# Editing a minibinder against a bacterial Archease domain-containing protein

The target is an Archease domain-containing protein from bacteria.

Target sequence: MSHYTFFDHTADIGVEVKGRTAKVLFVNAVEALFDVMIENKTGGKSAKQHKEITVEGTDVVDLLINFLREILYLFNGEKFITVHCEIIQFANKELQVRLTGESFNSNKHLIKTEIKAVTYSGLTVEKVKAGWRARIIFDV

Starting binder sequence: SIAEENERTYRELLSRAEEYDGVKLREAKRLHFLTMQYLKDFSKTKDARFLRKAKALLDAMIRELQ

The two are predicted to dock like this:
């Protein structure tokens, strides 16, 4: 009889994101999210789709996590992969974004990592000399 | 608990999905997902503000299904 077992231990994923402006930081955070989750297969094609979202928050940290949670919901709940973000309005407590993306298609997309949540714990957003920096924890 | 009610409400939503307008169904699924996000924040931080936010989102989800 076999007397061994496999033990798998999965840790959360931390990313550090930078941008010369807060808008660029937010766009780069979405790119990081999908770089964790999705790998594109060579030669695959998918039709582009467009969506608009409005996100509210009490400060820049709250805006970022609420934005990432909307993007994550669009993938987890509706299979929408965000490829490009155009931030139309970046106000003190409100973000308006046009999204370009595509539906998940197993002929084009491979799921590398399933992200269950973006967490407030460990989340930082700082203005630094070269622009903006964020540290974000993805729960897998 | 909020977590148990969120999951029970979601299961009811899915079992009766064809009875709901598509806009309402999408919004309810979104609210369920967001409620779960704040429940995880509460679990990790024990900060009551996240539990209050989760409760508000669950209540909004229930209203969508009425």

All structures and binding effects described here were computed, and none was measured.

## Mutant 1: R30T, F33Y, D41M

With R30T, F33Y and D41M, predicted binding weakened sharply. In the parent, the starting design, all three positions lay on helix 2. R30 formed a salt bridge with target E70 and leaned on target Y73, while F33 nestled against target L72 and Y73. D41 paired with target R69 and met target Y120 through packing and a backbone hydrogen bond. The mutant could not be placed reliably on the target, and no single edit could be blamed.

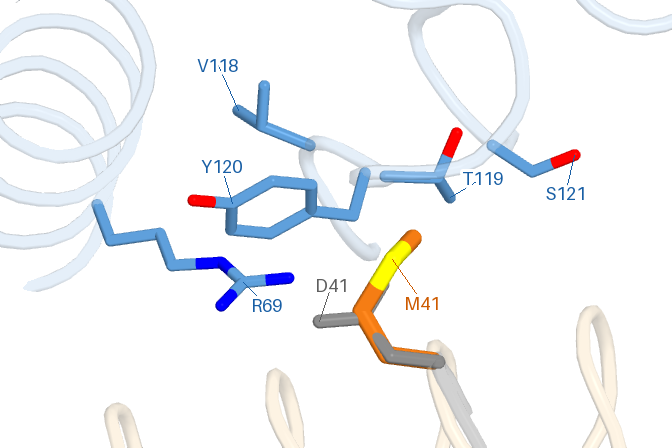
D41M overlaid on the parent's pose, with the old side chain gray, the new one orange and target residues, including R69 and Y120, blue. Each close-up shows one of several predicted models, with close polar atoms joined by dashes; the description keeps to bonds found in a majority of the models.

## Mutant 2: R30E

The model indicated that R30E greatly weakened the interface. No dependable bound structure emerged. Replacing the binder's arginine with glutamate removed the positive partner of target E70 and probably created repulsion instead. The shorter side chain may also have covered less of target Y73.

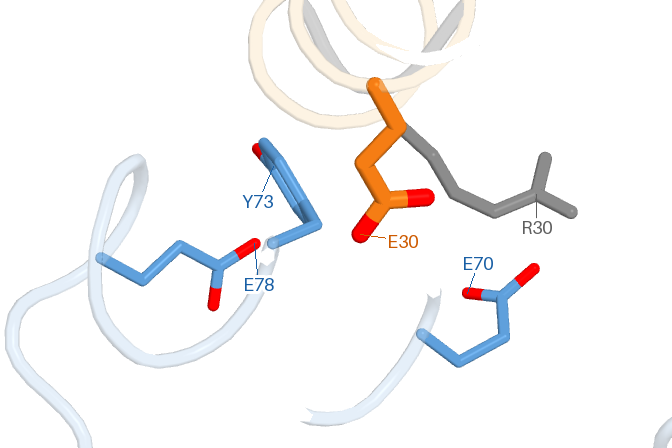
R30E overlaid on the parent's pose near target E70, Y73 and E78.

## Mutant 3: R30Q, Q37E, Y38A

If R30Q, Q37E and Y38A were made, the binder was expected to bind far worse. The parent's Q37, on helix 2, lay against target R69 and A117 and hydrogen-bonded to the strand backbone at target K116 and V118. Its neighbor Y38 hydrogen-bonded to target N66. Glutamate lacks glutamine's hydrogen-bond donor, and R30Q removed a charge, but with the mutant's placement uncertain, these remained untested explanations.

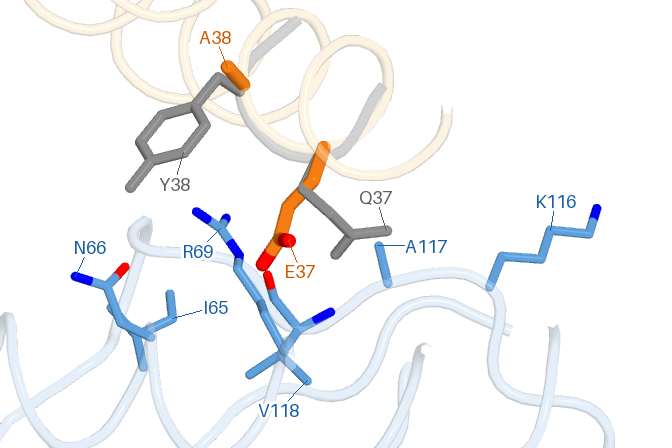
Q37E and Y38A overlaid on the parent's pose near target N66, R69, K116 and V118.

## Mutant 4: F50I

Grafting F50I onto the parent loosened its predicted grip. The binder's F50, on helix 3, had rested against Y120 in a target loop. Isoleucine made no lasting contact, and binder K44 also lost its packing against target T119 and S121. The larger, flat ring probably reached the tyrosine better and steadied this end of the interface.

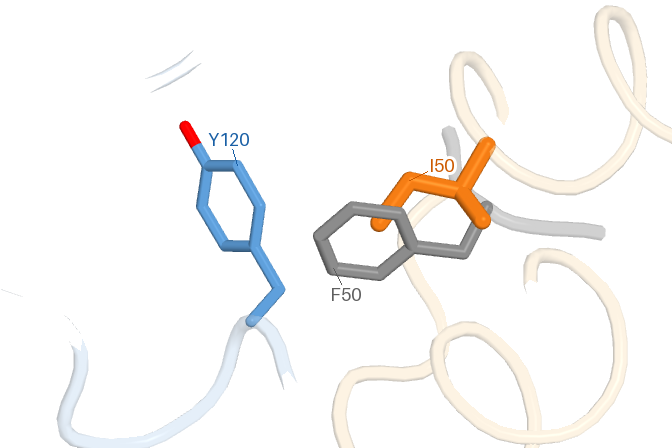
F50I beside target Y120.

## Mutant 5: L34P

With L34P, computed binding fell steeply. The binder's L34 had only grazed target R69 and E70, yet the mutant had no trustworthy bound arrangement. Proline cannot donate a backbone hydrogen bond and may have distorted helix 2, although losing leucine's bulk could also have mattered.

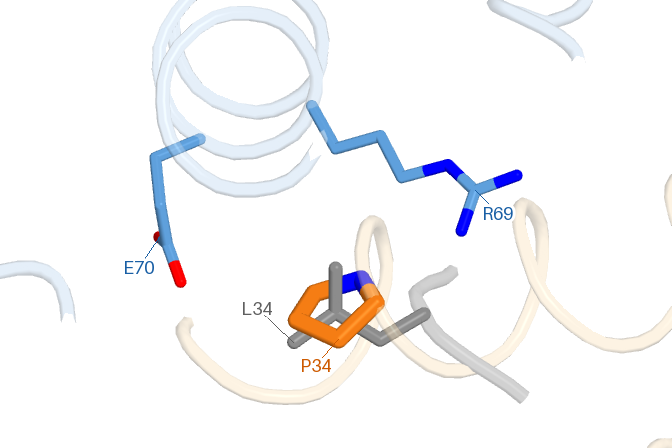
L34P overlaid on the parent's pose near target R69 and E70.

## Mutant 6: L34H, D41E, F50Y

According to the model, L34H, D41E and F50Y left the interface much weaker. Its geometry was too uncertain to read. On the binder, histidine made position 34 more polar, glutamate lengthened the acid facing target R69, and tyrosine added a hydroxyl near target Y120. The last two edits looked conservative, but their individual effects were unknown.

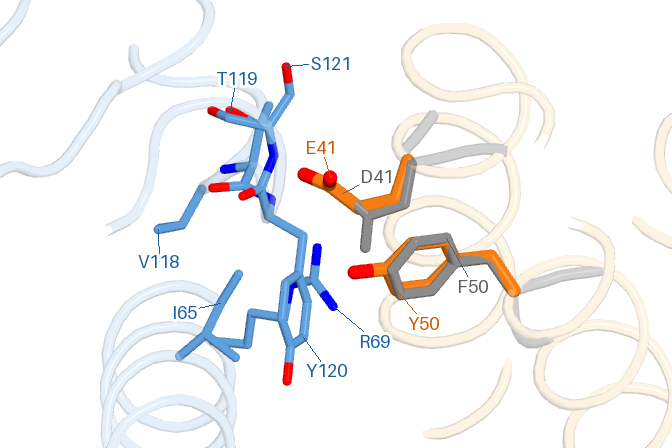
D41E and F50Y overlaid on the parent's pose near target R69 and Y120.

## Mutant 7: F33M

If F33M was made, far poorer binding was predicted. The model found no convincing way to seat this mutant. Methionine is hydrophobic but flexible, and probably could not reproduce the broad surface that the binder's phenylalanine presented to L72 and Y73 on the target helix.

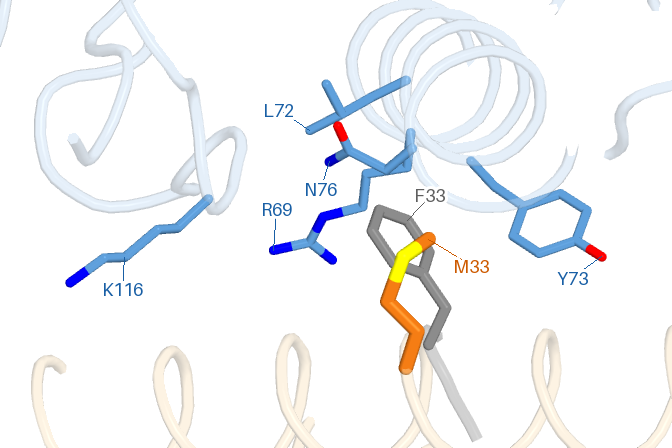
F33M near target L72, Y73 and N76.

## Mutant 8: F33Y

Introducing F33Y into the parent greatly loosened its modelled hold. The binder's new tyrosine stayed against target Y73 and hydrogen-bonded to target N76, but no longer packed against L72. Binder Y38 gained contact with target R69, while Q37 lost its hydrogen bonds to the target backbone and K44 lost a salt bridge to target D12. The added hydroxyl apparently disturbed a close fit, costing more than the new contacts returned.

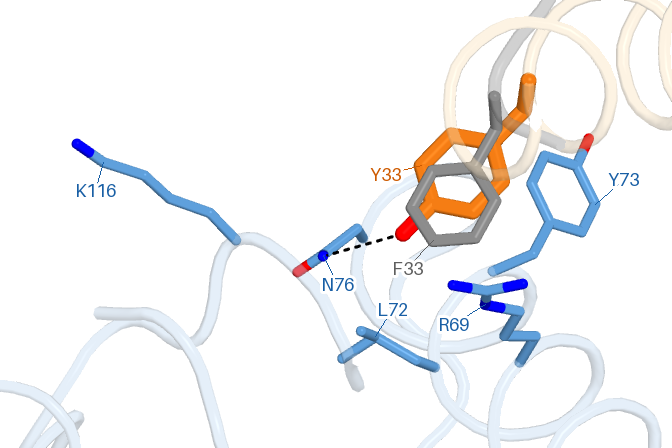
F33Y near target L72, Y73, N76 and K116.

## Mutant 9: L34A

With L34A, predicted binding dropped heavily. No reliable complex was obtained, which leucine's faint contacts with target R69 and E70 did not readily explain. Alanine suits helices, so backbone distortion was an unlikely common cause for this result and that of L34P. The binder's leucine may instead have filled space or supported its neighbors.

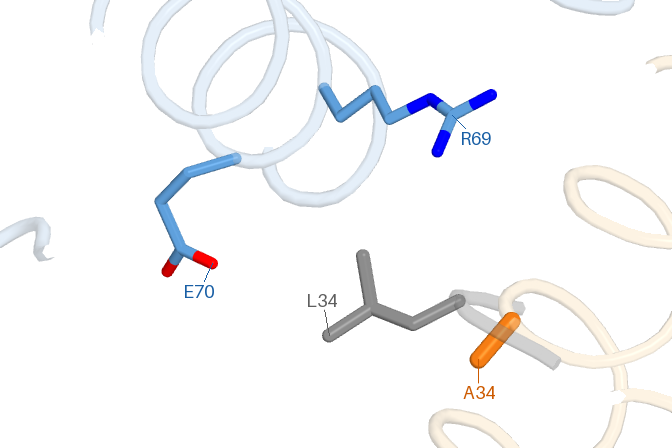
L34A near target R69 and E70.

## Mutant 10: Y38L

The model suggested that Y38L strengthened the interface. The binder gave up its hydrogen bond to target N66, and the new leucine merely brushed target R69, but binder L34 now sat against that arginine. Removing the bulky ring may have let helix 2 settle more closely, outweighing the lost hydrogen bond. This mutant became the parent.

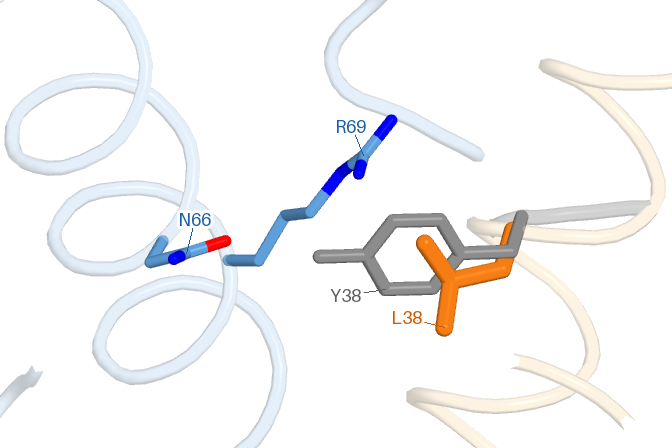
Y38L near target N66 and R69.

## Mutant 11: R26E, K29E, M36F

If R26E, K29E and M36F were made, the expected result was much worse binding. All lay on the binder's helix 2. E26 kept the backbone hydrogen bond that R26 had made with target Y73, but brought a negative charge close to target E78. K29 had lain against that tyrosine, whereas E29 scarcely reached it. M36 had no stable target contact, and F36 only skimmed target K116. Repulsion and lost packing were plausible causes, though inseparable here.

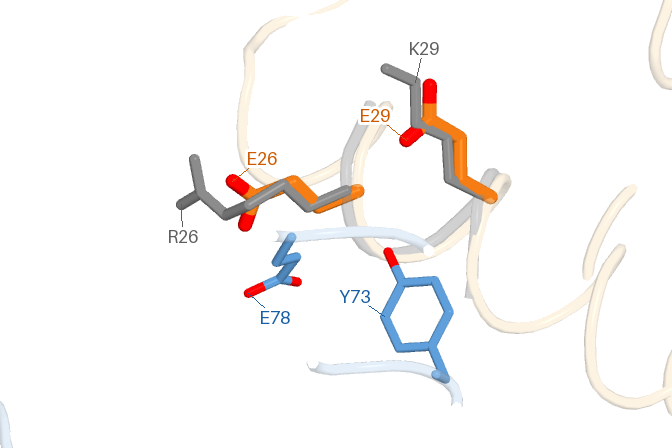
R26E and K29E near target Y73 and E78.

## Mutant 12: F33M

Grafting F33M onto the parent, which now carried Y38L, severely weakened its predicted grip. As before, the binding mode was unresolved. The edit at binder position 38 had evidently not relaxed the preference for phenylalanine against target L72 and Y73.

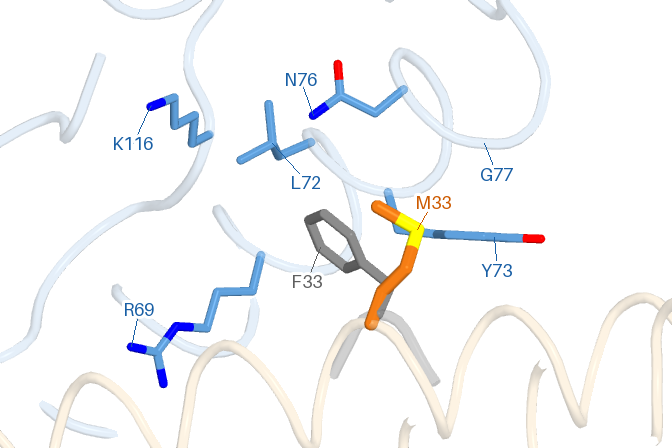
F33M near target L72, Y73, N76 and G77.

## Mutant 13: R26W, F33V, K40R

With R26W, F33V and K40R, modelled binding declined sharply. The mutant lacked a credible docked position. The parent's K40, on helix 2, had touched target A117 and paired with target D139, and arginine at least preserved its charge. Valine removed the binder's ring at position 33, a likely liability given earlier mutants, but the other edits could have contributed.

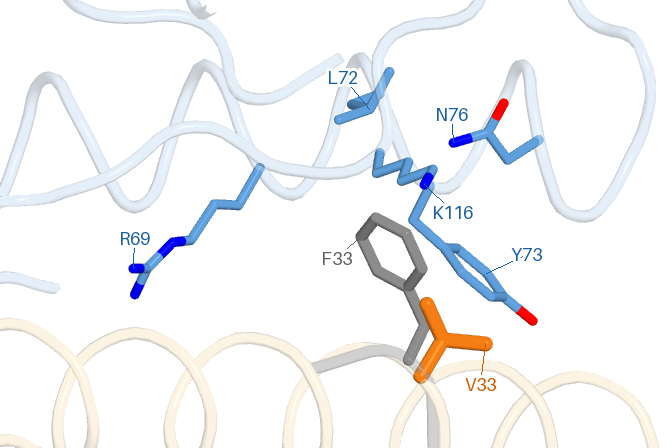
F33V near target L72 and Y73.

## Mutant 14: L25N, K44Q, K53R

The model predicted that L25N, K44Q and K53R strengthened the interface. Binder position 25, in a loop, made no persistent target contact before or after. K44 had rested on target T119, whereas Q44 lightly touched T119 and S121. On helix 3, R53 formed a salt bridge with target D62 that lysine had not made.

Elsewhere, binder R26 regained the packing and salt bridge with target E78 seen in the starting design, and K29 hydrogen-bonded to the backbone of target G77. Binder D41 lost its hydrogen bond to the backbone of target Y120. The added charge pairs may have helped, but no edit was isolated. All three were carried into the new parent.

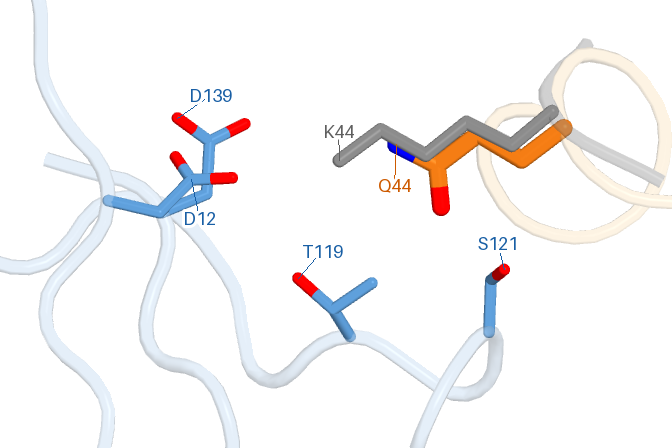
K44Q near target D12, T119, S121 and D139.

## Mutant 15: R26W

If R26W alone was made, the binder was predicted to bind far less well. Its arginine had made a backbone hydrogen bond with target Y73 and both packed and paired with target E78. Tryptophan made only glancing contact with either. Binder K29 picked up a salt bridge to E78, but this did not compensate, suggesting that arginine's reach and charge suited position 26 better than aromatic bulk.

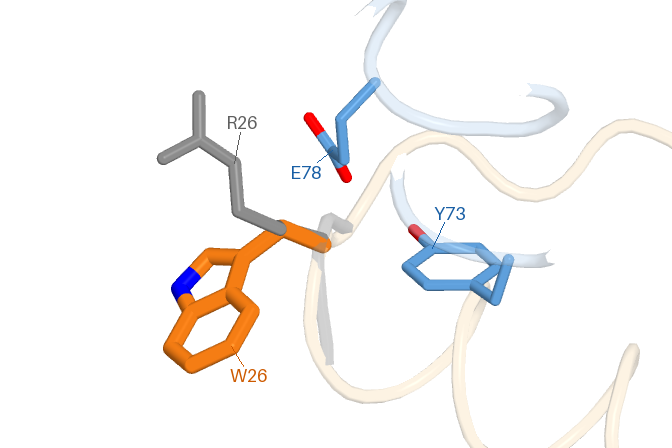
R26W near target Y73 and E78.

## Mutant 16: F33Y, L38F, D41R

Adding F33Y, L38F and D41R to the parent greatly loosened its computed hold. No well-defined complex resulted. F33Y had already been costly alone, and L38F restored a ring where leucine had outperformed tyrosine. D41R turned the binder's partner for target R69 into a like charge. Each was a possible cause.

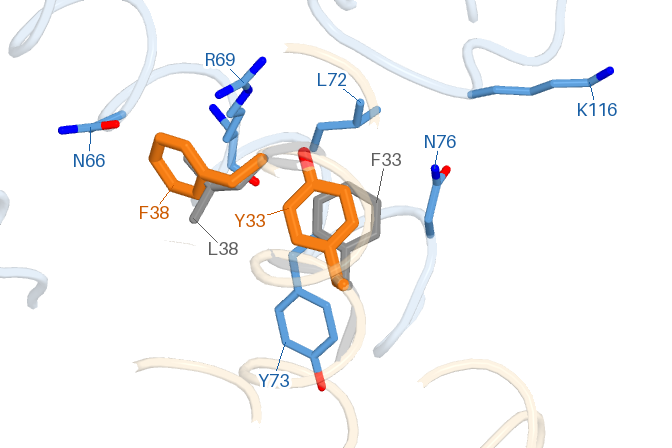
F33Y and L38F overlaid on the parent's pose near target N66, R69, L72 and Y73.

## Mutant 17: R26Y, F33L, R53N

With R26Y, F33L and R53N, predicted binding was far weaker. The model could not settle on a placement. The edits removed the binder's positive partners for target E78 and D62, along with the ring against target L72 and Y73, so the loss could not be traced to one site.

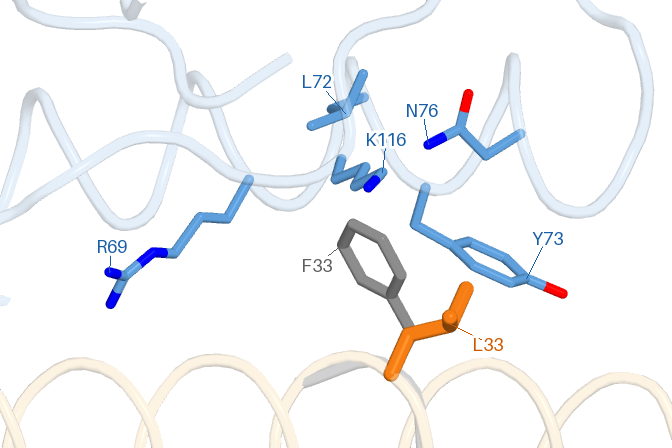
F33L near target L72 and Y73.

## The best design and what the target wants

Mutant 14 was the best design, carrying L25N, Y38L, K44Q and K53R. It was predicted to bind far better than the starting design, with a confidently modelled interface.

Final binder sequence: SIAEENERTYRELLSRAEEYDGVKNREAKRLHFLTMQLLKDFSQTKDARFLRRAKALLDAMIRELQ

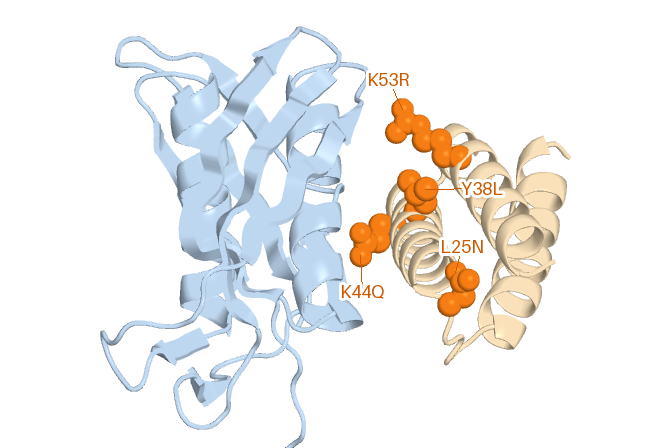
The final complex, with the target pale blue, the binder pale orange and side chains that differ from the start as orange spheres.

The predictions favored a closely fitted hydrophobic center on the binder's helix 2. Phenylalanine at 33, against target L72 and Y73, outperformed even methionine and tyrosine. Leucine was preferred to alanine or proline at 34, and to tyrosine at 38, both beside target R69. On helix 3, phenylalanine at 50 suited target Y120 better than isoleucine.

Around this center, the predictions favored complementary charges. Single edits supported binder R26 opposite target E78 and binder R30 opposite target E70. The final model also paired binder K40, D41 and R53 with target D139, R69 and D62, respectively. Binder Q37 hydrogen-bonded to target R69 and the backbone of K116 and V118, while binder K29 and R49 hydrogen-bonded to the target's G77 backbone and Y120. These further contacts looked worth keeping, though none was tested by a single edit.

Overall, the predictions argued against placing acids opposite the target's glutamates, shrinking the binder's hydrophobic side chains at 33, 34 and 50, or gaining a hydrogen bond at the expense of close packing.